Mutating a minibinder against FlgB

The target is FlgB from Actinomycetota, a protein of the rod in the flagellar basal body. The site considered here is mostly helical and mixes nonpolar side chains with polar and charged ones.

Target sequence: MSGVNLGDGVFDVTSYAMTGLTRRAELRANNIANAETPNFRAKTVDFESILSQRLRSGEVADLGMGPAGIETLRDNYVDVNGNSVDLEVETTEMIQDNLMFQAVINGFNYKADVLRSAIGGR

Starting minibinder, 79 residues: NNPMEAHLLQLFDGDGDEVPFGFNADEIEKLRELVQEGQRELREARRRAEEDGDDDDDVEDAEDEVFLSFLAKLIDFFN

Modelled complex:
């Protein structure tokens, strides 16, 4: 009666979110490191659009089989040096992503921790 | 020790005086409440399924639905 795909879906959703957040953090570190590099264009990853659509439709199985979001150029103004990095935005979004990462992990670990306690961990 | 556990402890240690850069205290409290509600809903889903005599697979399915709902709310909070 119950759908076996829900268990696979939780892993897929969590893995997708974690991979997307990790990749975005890598791109953000690169953006920040190149904040004054001539002709550097800042990049990001949008994983939330795909994830939100899948969560609303309930079709979360197989999510982890695809790419973790879409890497795109940020839609920023390009300065006179051809650089599109906005340090204030990068810093603010880094903290937002870090909090989202912590919240996802907290929810997943809480679910897994109940199982670990039953198995006899301390 | 897991470095991610250290980050989680900062967010959920309950000292309301620390507010991350780029957020205000109301936003952090809403995030904290969202996470705490997710935890409560997970406990409630397990309790109801076990009280009804559901097997382990059905209990896990109920918890998974709660987790997926929590994740959707989390994405909405940050977007």
């Amino acid at each position: 009666m119950s759908g076996v795909n829900l268990g696979d879906g939780v892993f897929d959703v969590t893995s997708y979110a974690m991979t997307g957040l990790t990749r975005r953090a890598e791109l953000r570190a690169n953006n920040i490191a190149n904040a004054e590099t001539p002709n550097f264009r800042a990049k990001t990853v949008d994983f939330e659009s795909i994830l939100s659509q899948r969560l609303r439709s309930g079709e979360v199985a197989d999510l982890g089989m695809g790419p973790a979001g879409i890497e795109t150029l940020r839609d920023n103004y390009v300065d006179v040096n051809g650089n599109s990095v906005d340090l204030e935005v990068e810093t603010t979004e880094m903290i937002q992503d870090n909090l989202m990462f912590q919240a996802v992990i907290n929810g997943f670990n809480y679910k897994a921790d109940v199982l670990r306690s039953a198995i006899g961990g301390r | 020790n897991n470095p991610m556990e250290a980050h989680l402890l900062q967010l959920f240690d309950g000292d309301g005086d620390e507010v991350p850069f780029g957020f205000n205290a109301d936003e952090i409290e809403k995030l904290r409440e969202l996470v705490q509600e997710g935890q409560r809903e997970l406990r409630e889903a397990r309790r109801r399924a076990e009280e009804d005599g559901d097997d382990d697979d059905d209990v896990e399915d109920a918890e998974d639905e709660v987790f997926l709902s929590f994740l959707a709310k989390l994405i909405d909070f940050f977007n």

All structures and changes in binding described here are computed, and none is measured. Each variant is made from the template, the best design so far, and compared with it. Residues belong to the binder unless identified as the target's. The first template is the starting design, which has no reliable pose on FlgB.

1. Four mutations go into helix 3: E to W at position 63, E to L at 65, F to L at 67 and F to H at 70. The takeaway is that predicted binding deteriorates. Two acids become nonpolar and two phenylalanines are lost, but neither design docks reliably, so no contact explains the result.

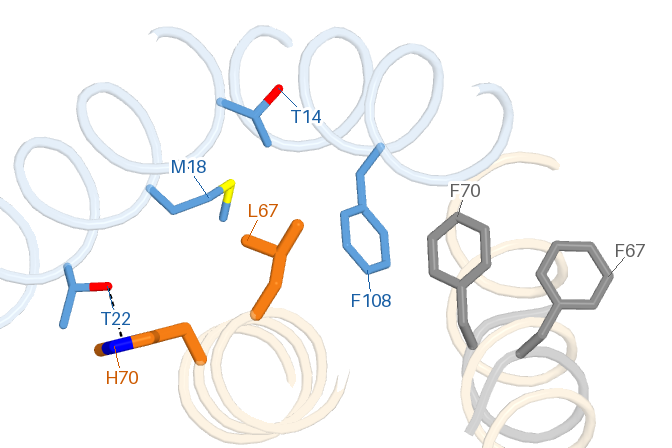
F to L at 67 and F to H at 70 (old side chains gray, new orange), with target T14, M18, T22 and F108 in blue. The close-ups each come from a single predicted structure, whose polar contacts are dashed; some don't hold up in repeat predictions, and the text doesn't count them.

2. Applied together, M to F at position 4 in helix 1 and Q to V at 39 in helix 2 are predicted to be detrimental to binding. Adding a ring and removing an amide leaves the binder's placement uncertain.

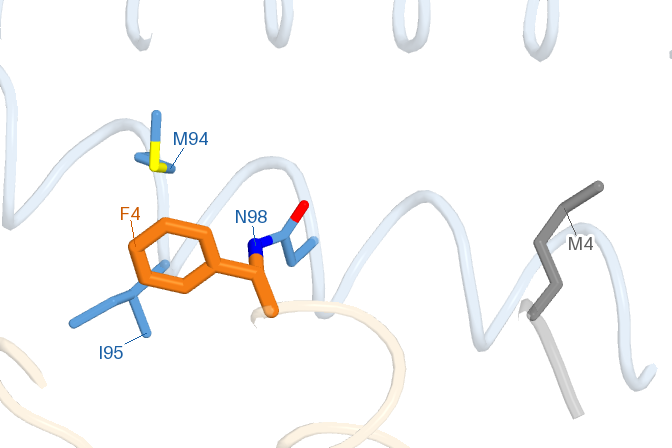
M to F at 4, with target M94, I95 and N98.

3. This variant combines L to D at position 8 and N to Y at 79, in loops, with E to R at 65 and L to K at 68, in helix 3. Relative to the template, they seem to disfavor the modelled complex. Two leucines become charged, but without a dependable pose the cause stays open.

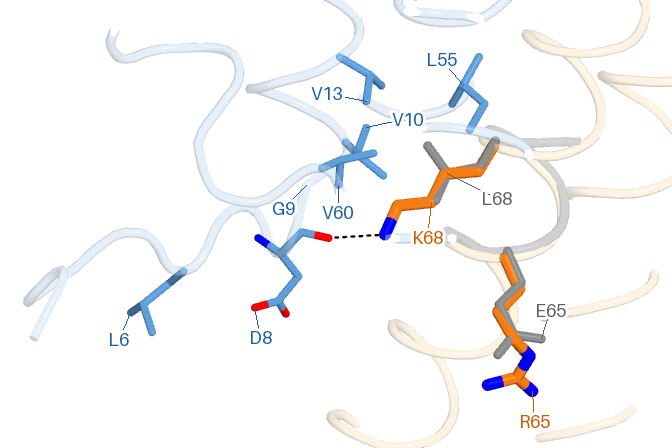
L to K at 68 and E to R at 65, with target D8, V10, V13 and L55.

4. With L to Y at position 11 and F to Y at 21 in loops, L to K at 31 in helix 2 and F to I at 78 in helix 3, predicted affinity is lower. There is again no trustworthy interface to interpret.

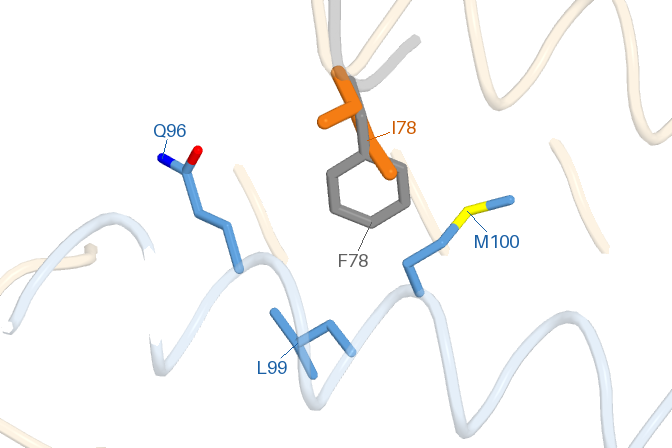
F to I at 78, with target Q96, L99 and M100.

5. The computed effect of D to E at position 64, in helix 3, is reduced target engagement. The side chain keeps its charge and grows by one carbon, and the unresolved pose offers no explanation.

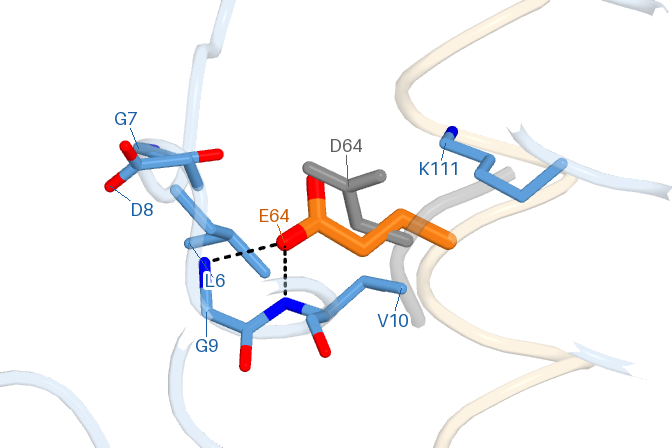
D to E at 64, with target D8, V10 and K111.

6. The predicted binding call for L to Y at position 68, in helix 3, is a gain. The binder now has a well-defined pose, with Y68 against target G9, V10, V13, L55 and V60. A broad ring probably covers this nonpolar patch better than leucine, especially where glycine leaves room. This variant becomes the template.

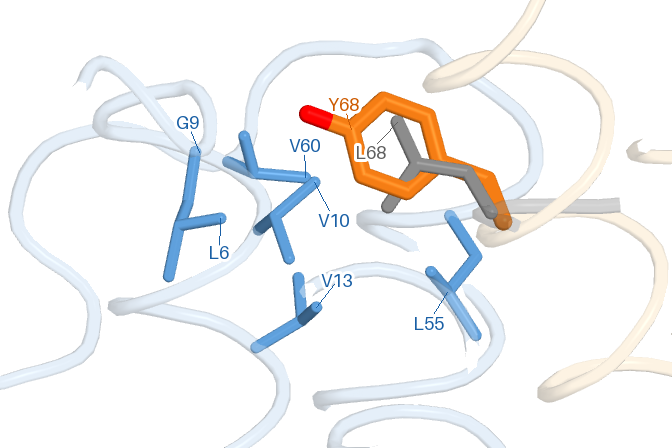
L to Y at 68, with target G9, V10, V13, L55 and V60.

7. For M to A at position 4, the takeaway is that predicted binding holds steady. Neither residue keeps a lasting contact with FlgB, so shortening this helix 1 side chain apparently costs nothing. The template stays.

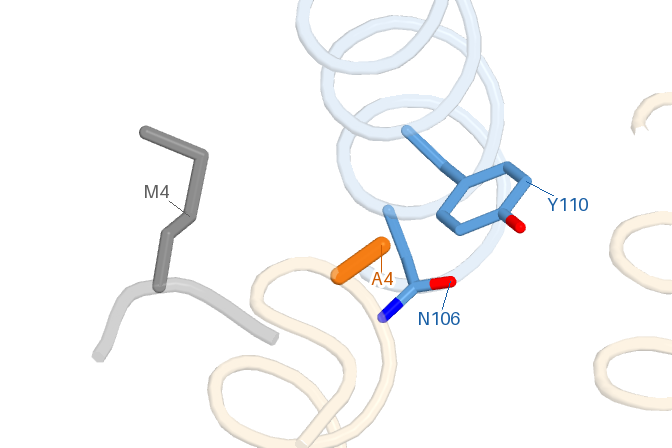
M to A at 4, with target N106 and Y110.

8. Applied to the template, L to R at position 11 and F to L at 78 are predicted to be strongly detrimental. Previously, L11 lay against target Q102, and F78 against target Q96, L99 and M100. Now the binder cannot be placed reliably. The new charge, the lost ring or both could be responsible.

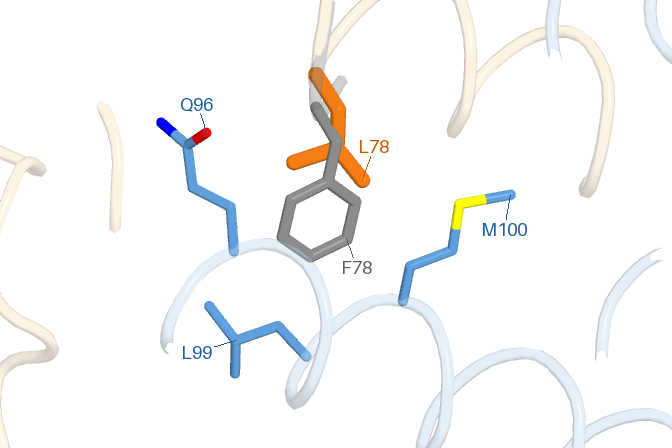
F to L at 78, with target Q96, L99 and M100.

9. Relative to the template, M to K at position 4 and G to K at loop position 22 seem to disfavor the modelled complex. Position 4 still has no stable contact, and position 22 still only grazes target T92. Elsewhere, F21 meets target L99, A72 meets target L55 and D76 forms a salt bridge with target R56, while F23 leaves target I95. These shifts do not explain the loss.

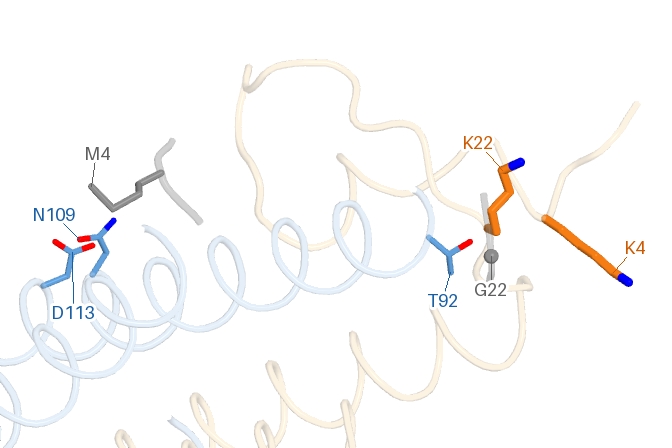
G to K at 22 and M to K at 4, with target T92, N109 and D113.

10. With M to N at position 4 and E to L at 63, predicted affinity is much higher. Position 4 remains without a steady partner. In helix 3, E63 formed a salt bridge with target K111, whereas L63 nestles against target K111, V114 and L115. D56 also gains a salt bridge with target R122, while E60 and D64 settle against target L115 and K111, respectively. Leucine plausibly suits this surface, including the lysine's hydrocarbon stem, although neither mutation is tested alone. Both enter the template.

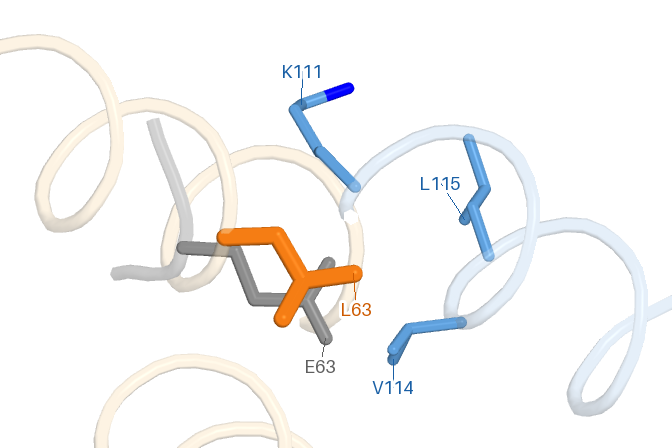
E to L at 63, with target K111, V114 and L115.

11. The computed effect of L to F at position 9, F to A at 21, Q to I at 39 and F to L at 67 is greatly reduced engagement, with no reliable pose. In the template, loop residues L9 and F21 respectively brush target Q102 and rest on target I95. Q39 hydrogen-bonds to target N106 and touches target Y110, while F67 sits among target V10, V13, G107, F108 and K111. Losing the amide or either ring could matter.

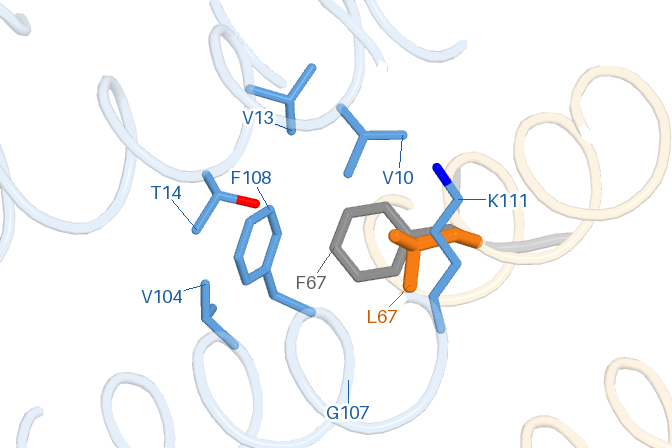
F to L at 67, with target V10, V13, G107, F108 and K111.

12. The predicted binding call for E to N at position 60 and F to Y at 78, both in helix 3, is a loss. N60 keeps the contact with target L115 and adds a hydrogen bond to target K111. Y78 hydrogen-bonds to the backbone of target Q96 and M100 but gives up target L99. D56 also loses its salt bridge with target R122, and F67 its contact with target K111. The new hydrogen bonds may not repay these losses and the cost of shedding water.

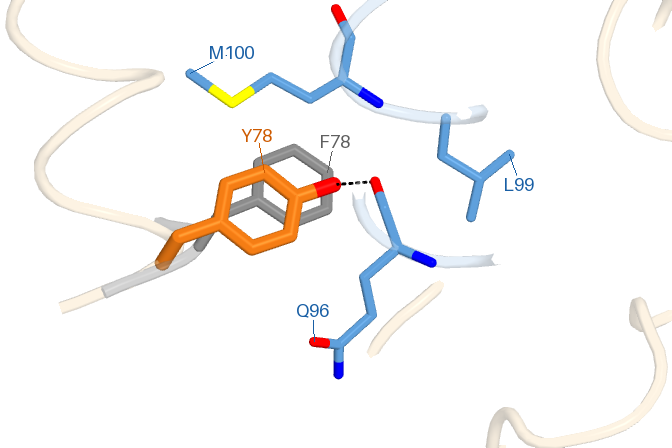
F to Y at 78, with target Q96, L99 and M100.

13. This variant has V to I at position 19 and F to L at 23 in a loop, plus F to Y at 70 and A to L at 72 in helix 3. The takeaway is that predicted binding improves. Position 19 has no steady contact either way, and L23 keeps target Q96 and L99 but drops target I95. Y70 retains the ring's contacts with target A103 and G107 and adds a hydrogen bond to that alanine's backbone. Where A72 hardly reached target L55, L72 lies against target S52, L55 and R56. G22 gains a backbone hydrogen bond to target Q96 and D56 meets target I119, while L31 leaves target L99 and Y68 leaves target V60. Fuller packing and new hydrogen bonds may both help, but no mutation is isolated. All four enter the template.

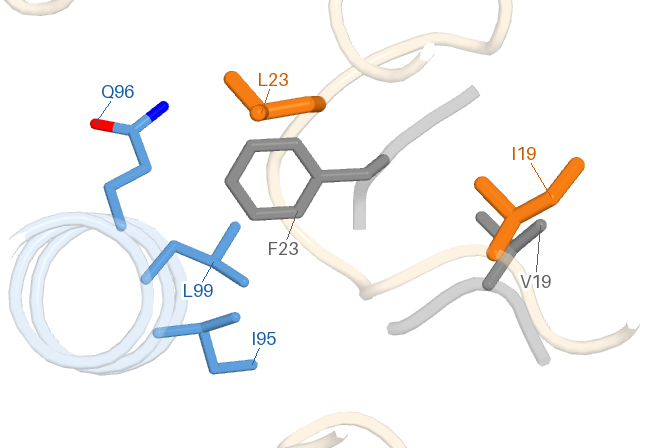
F to L at 23 and V to I at 19, with target I95, Q96 and L99.

14. Applied to this binder, E to Q at position 18 is predicted to be neutral for binding. This loop residue has no lasting target contact in either form, which probably makes its charge unimportant. The template stays.

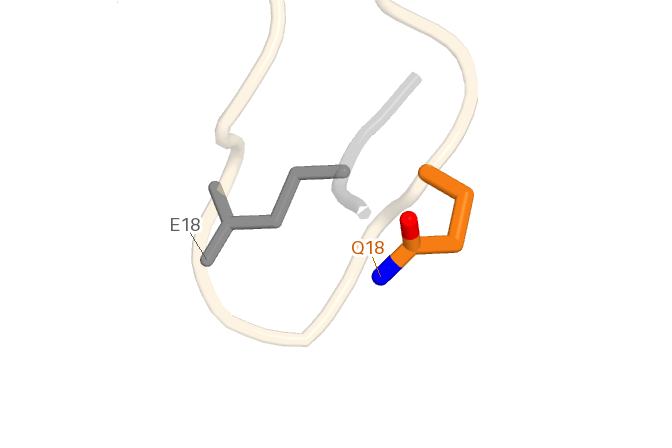
E to Q at 18, with no target residue near enough to draw.

15. Relative to the template, F to A at position 21 seems to leave modelled complex formation unaffected. F21 rests on target I95, which A21 only skims, so that contact looks dispensable. This mutation alone is therefore unlikely to explain variant 11, although the template has since changed. F21 is retained.

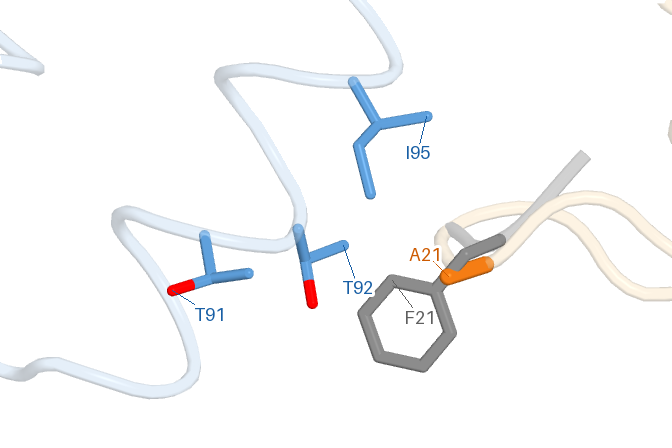
F to A at 21, with target T91, T92 and I95.

16. With F to L at position 78 alone, predicted affinity is lower. F78 spans target Q96, L99 and M100, while L78 reaches only the methionine. G22 loses its hydrogen bond to target Q96, and L23 leaves target L99. New contacts from P20, L31 and L74 to target I95, L99 and M100, respectively, do not compensate, nor does relief of the repulsion between E60 and target D8. The ring's breadth probably holds this end of the interface together.

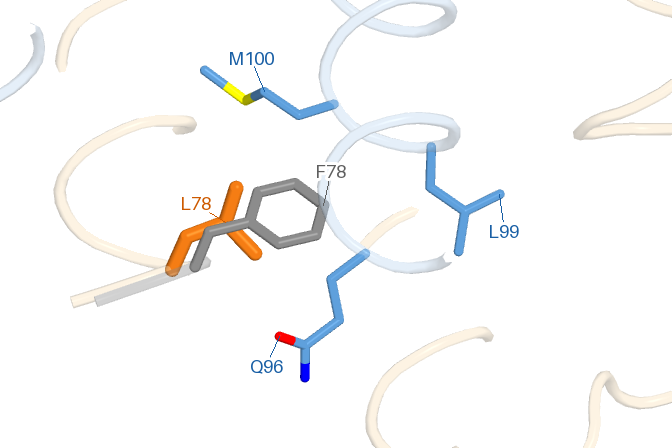
F to L at 78, with target Q96, L99 and M100.

17. This variant combines L to S at loop position 9 with L to N at 71, I to T at 75 and D to E at 76 in helix 3. The predicted binding call is a large loss, and the pose becomes unreliable. In the template, L9 only brushes target L99 and Q102, but L71 fits against target V13, L55 and V104, and I75 against target E48, L51 and S52. D76 forms a salt bridge with target R56. Making the packing face polar is a plausible cause, though the four effects cannot be separated.

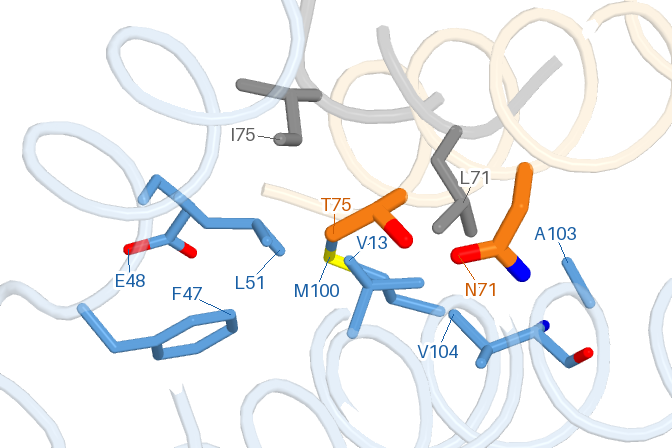
L to N at 71 and I to T at 75, overlaid on the template's pose, with target V13, E48, L51 and V104.

18. With L to M at position 23, computed target engagement is comparable to the template's. M23 keeps target L99 but loses target Q96, as does G22, and L71 leaves target L55. Meanwhile, L31 gains target L99 and D64 is no longer close to the like-charged target D8. These changes may roughly cancel, and the template stays.

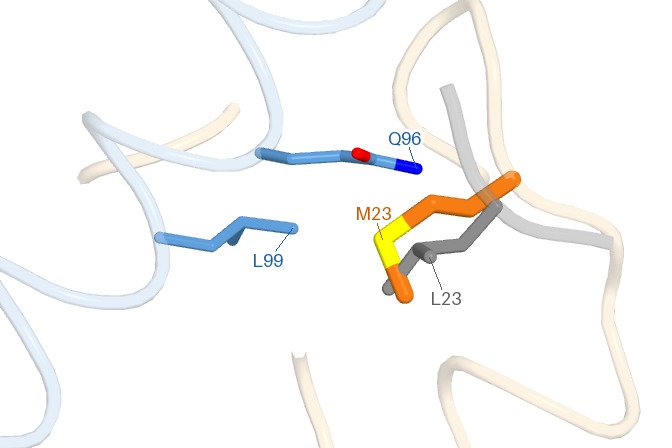
L to M at 23, with target Q96 and L99.

The best design overall is variant 13, which also carries the mutations of variants 6 and 10. It has a confidently modelled interface and is predicted to bind far better than the start.

Final sequence: NNPNEAHLLQLFDGDGDEIPFGLNADEIEKLRELVQEGQRELREARRRAEEDGDDDDDVEDALDEVFYSYLLKLIDFFN

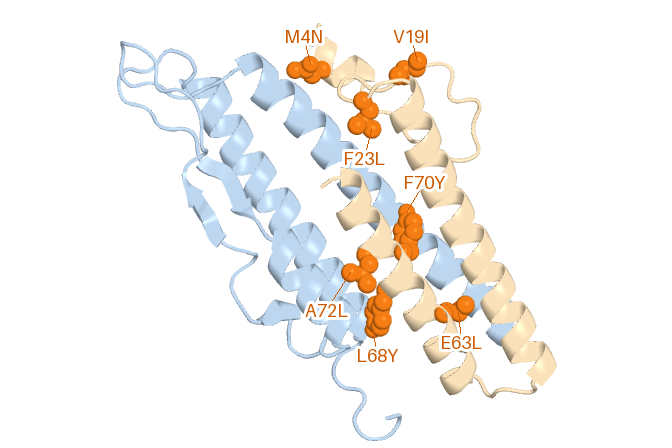
The final complex, with the target pale blue, the binder pale orange and side chains that differ from the start as orange spheres.

The predictions favor a binder that presents a broad nonpolar face along helix 3. The clearest preferences are tyrosine at position 68, over target G9, V10, V13 and L55, and phenylalanine at 78, across target Q96, L99 and M100. Each outperforms leucine in a single-mutation comparison. Combined mutations lend less direct support to leucines at 63 and 72, a hydrogen-bonding tyrosine at 70, and keeping F67, L71 and I75.

Around that face, the favored design pairs D64 with target K111 and D76 with target R56, while Q39 and R43 in helix 2 hydrogen-bond to target N106 and Y110. The predictions tolerate alanine at 4 or 21, glutamine at 18 and methionine at 23. They argue against shrinking the ring at 78 and, less certainly, against polar residues at 71 and 75 or trading nonpolar packing for extra hydrogen bonds.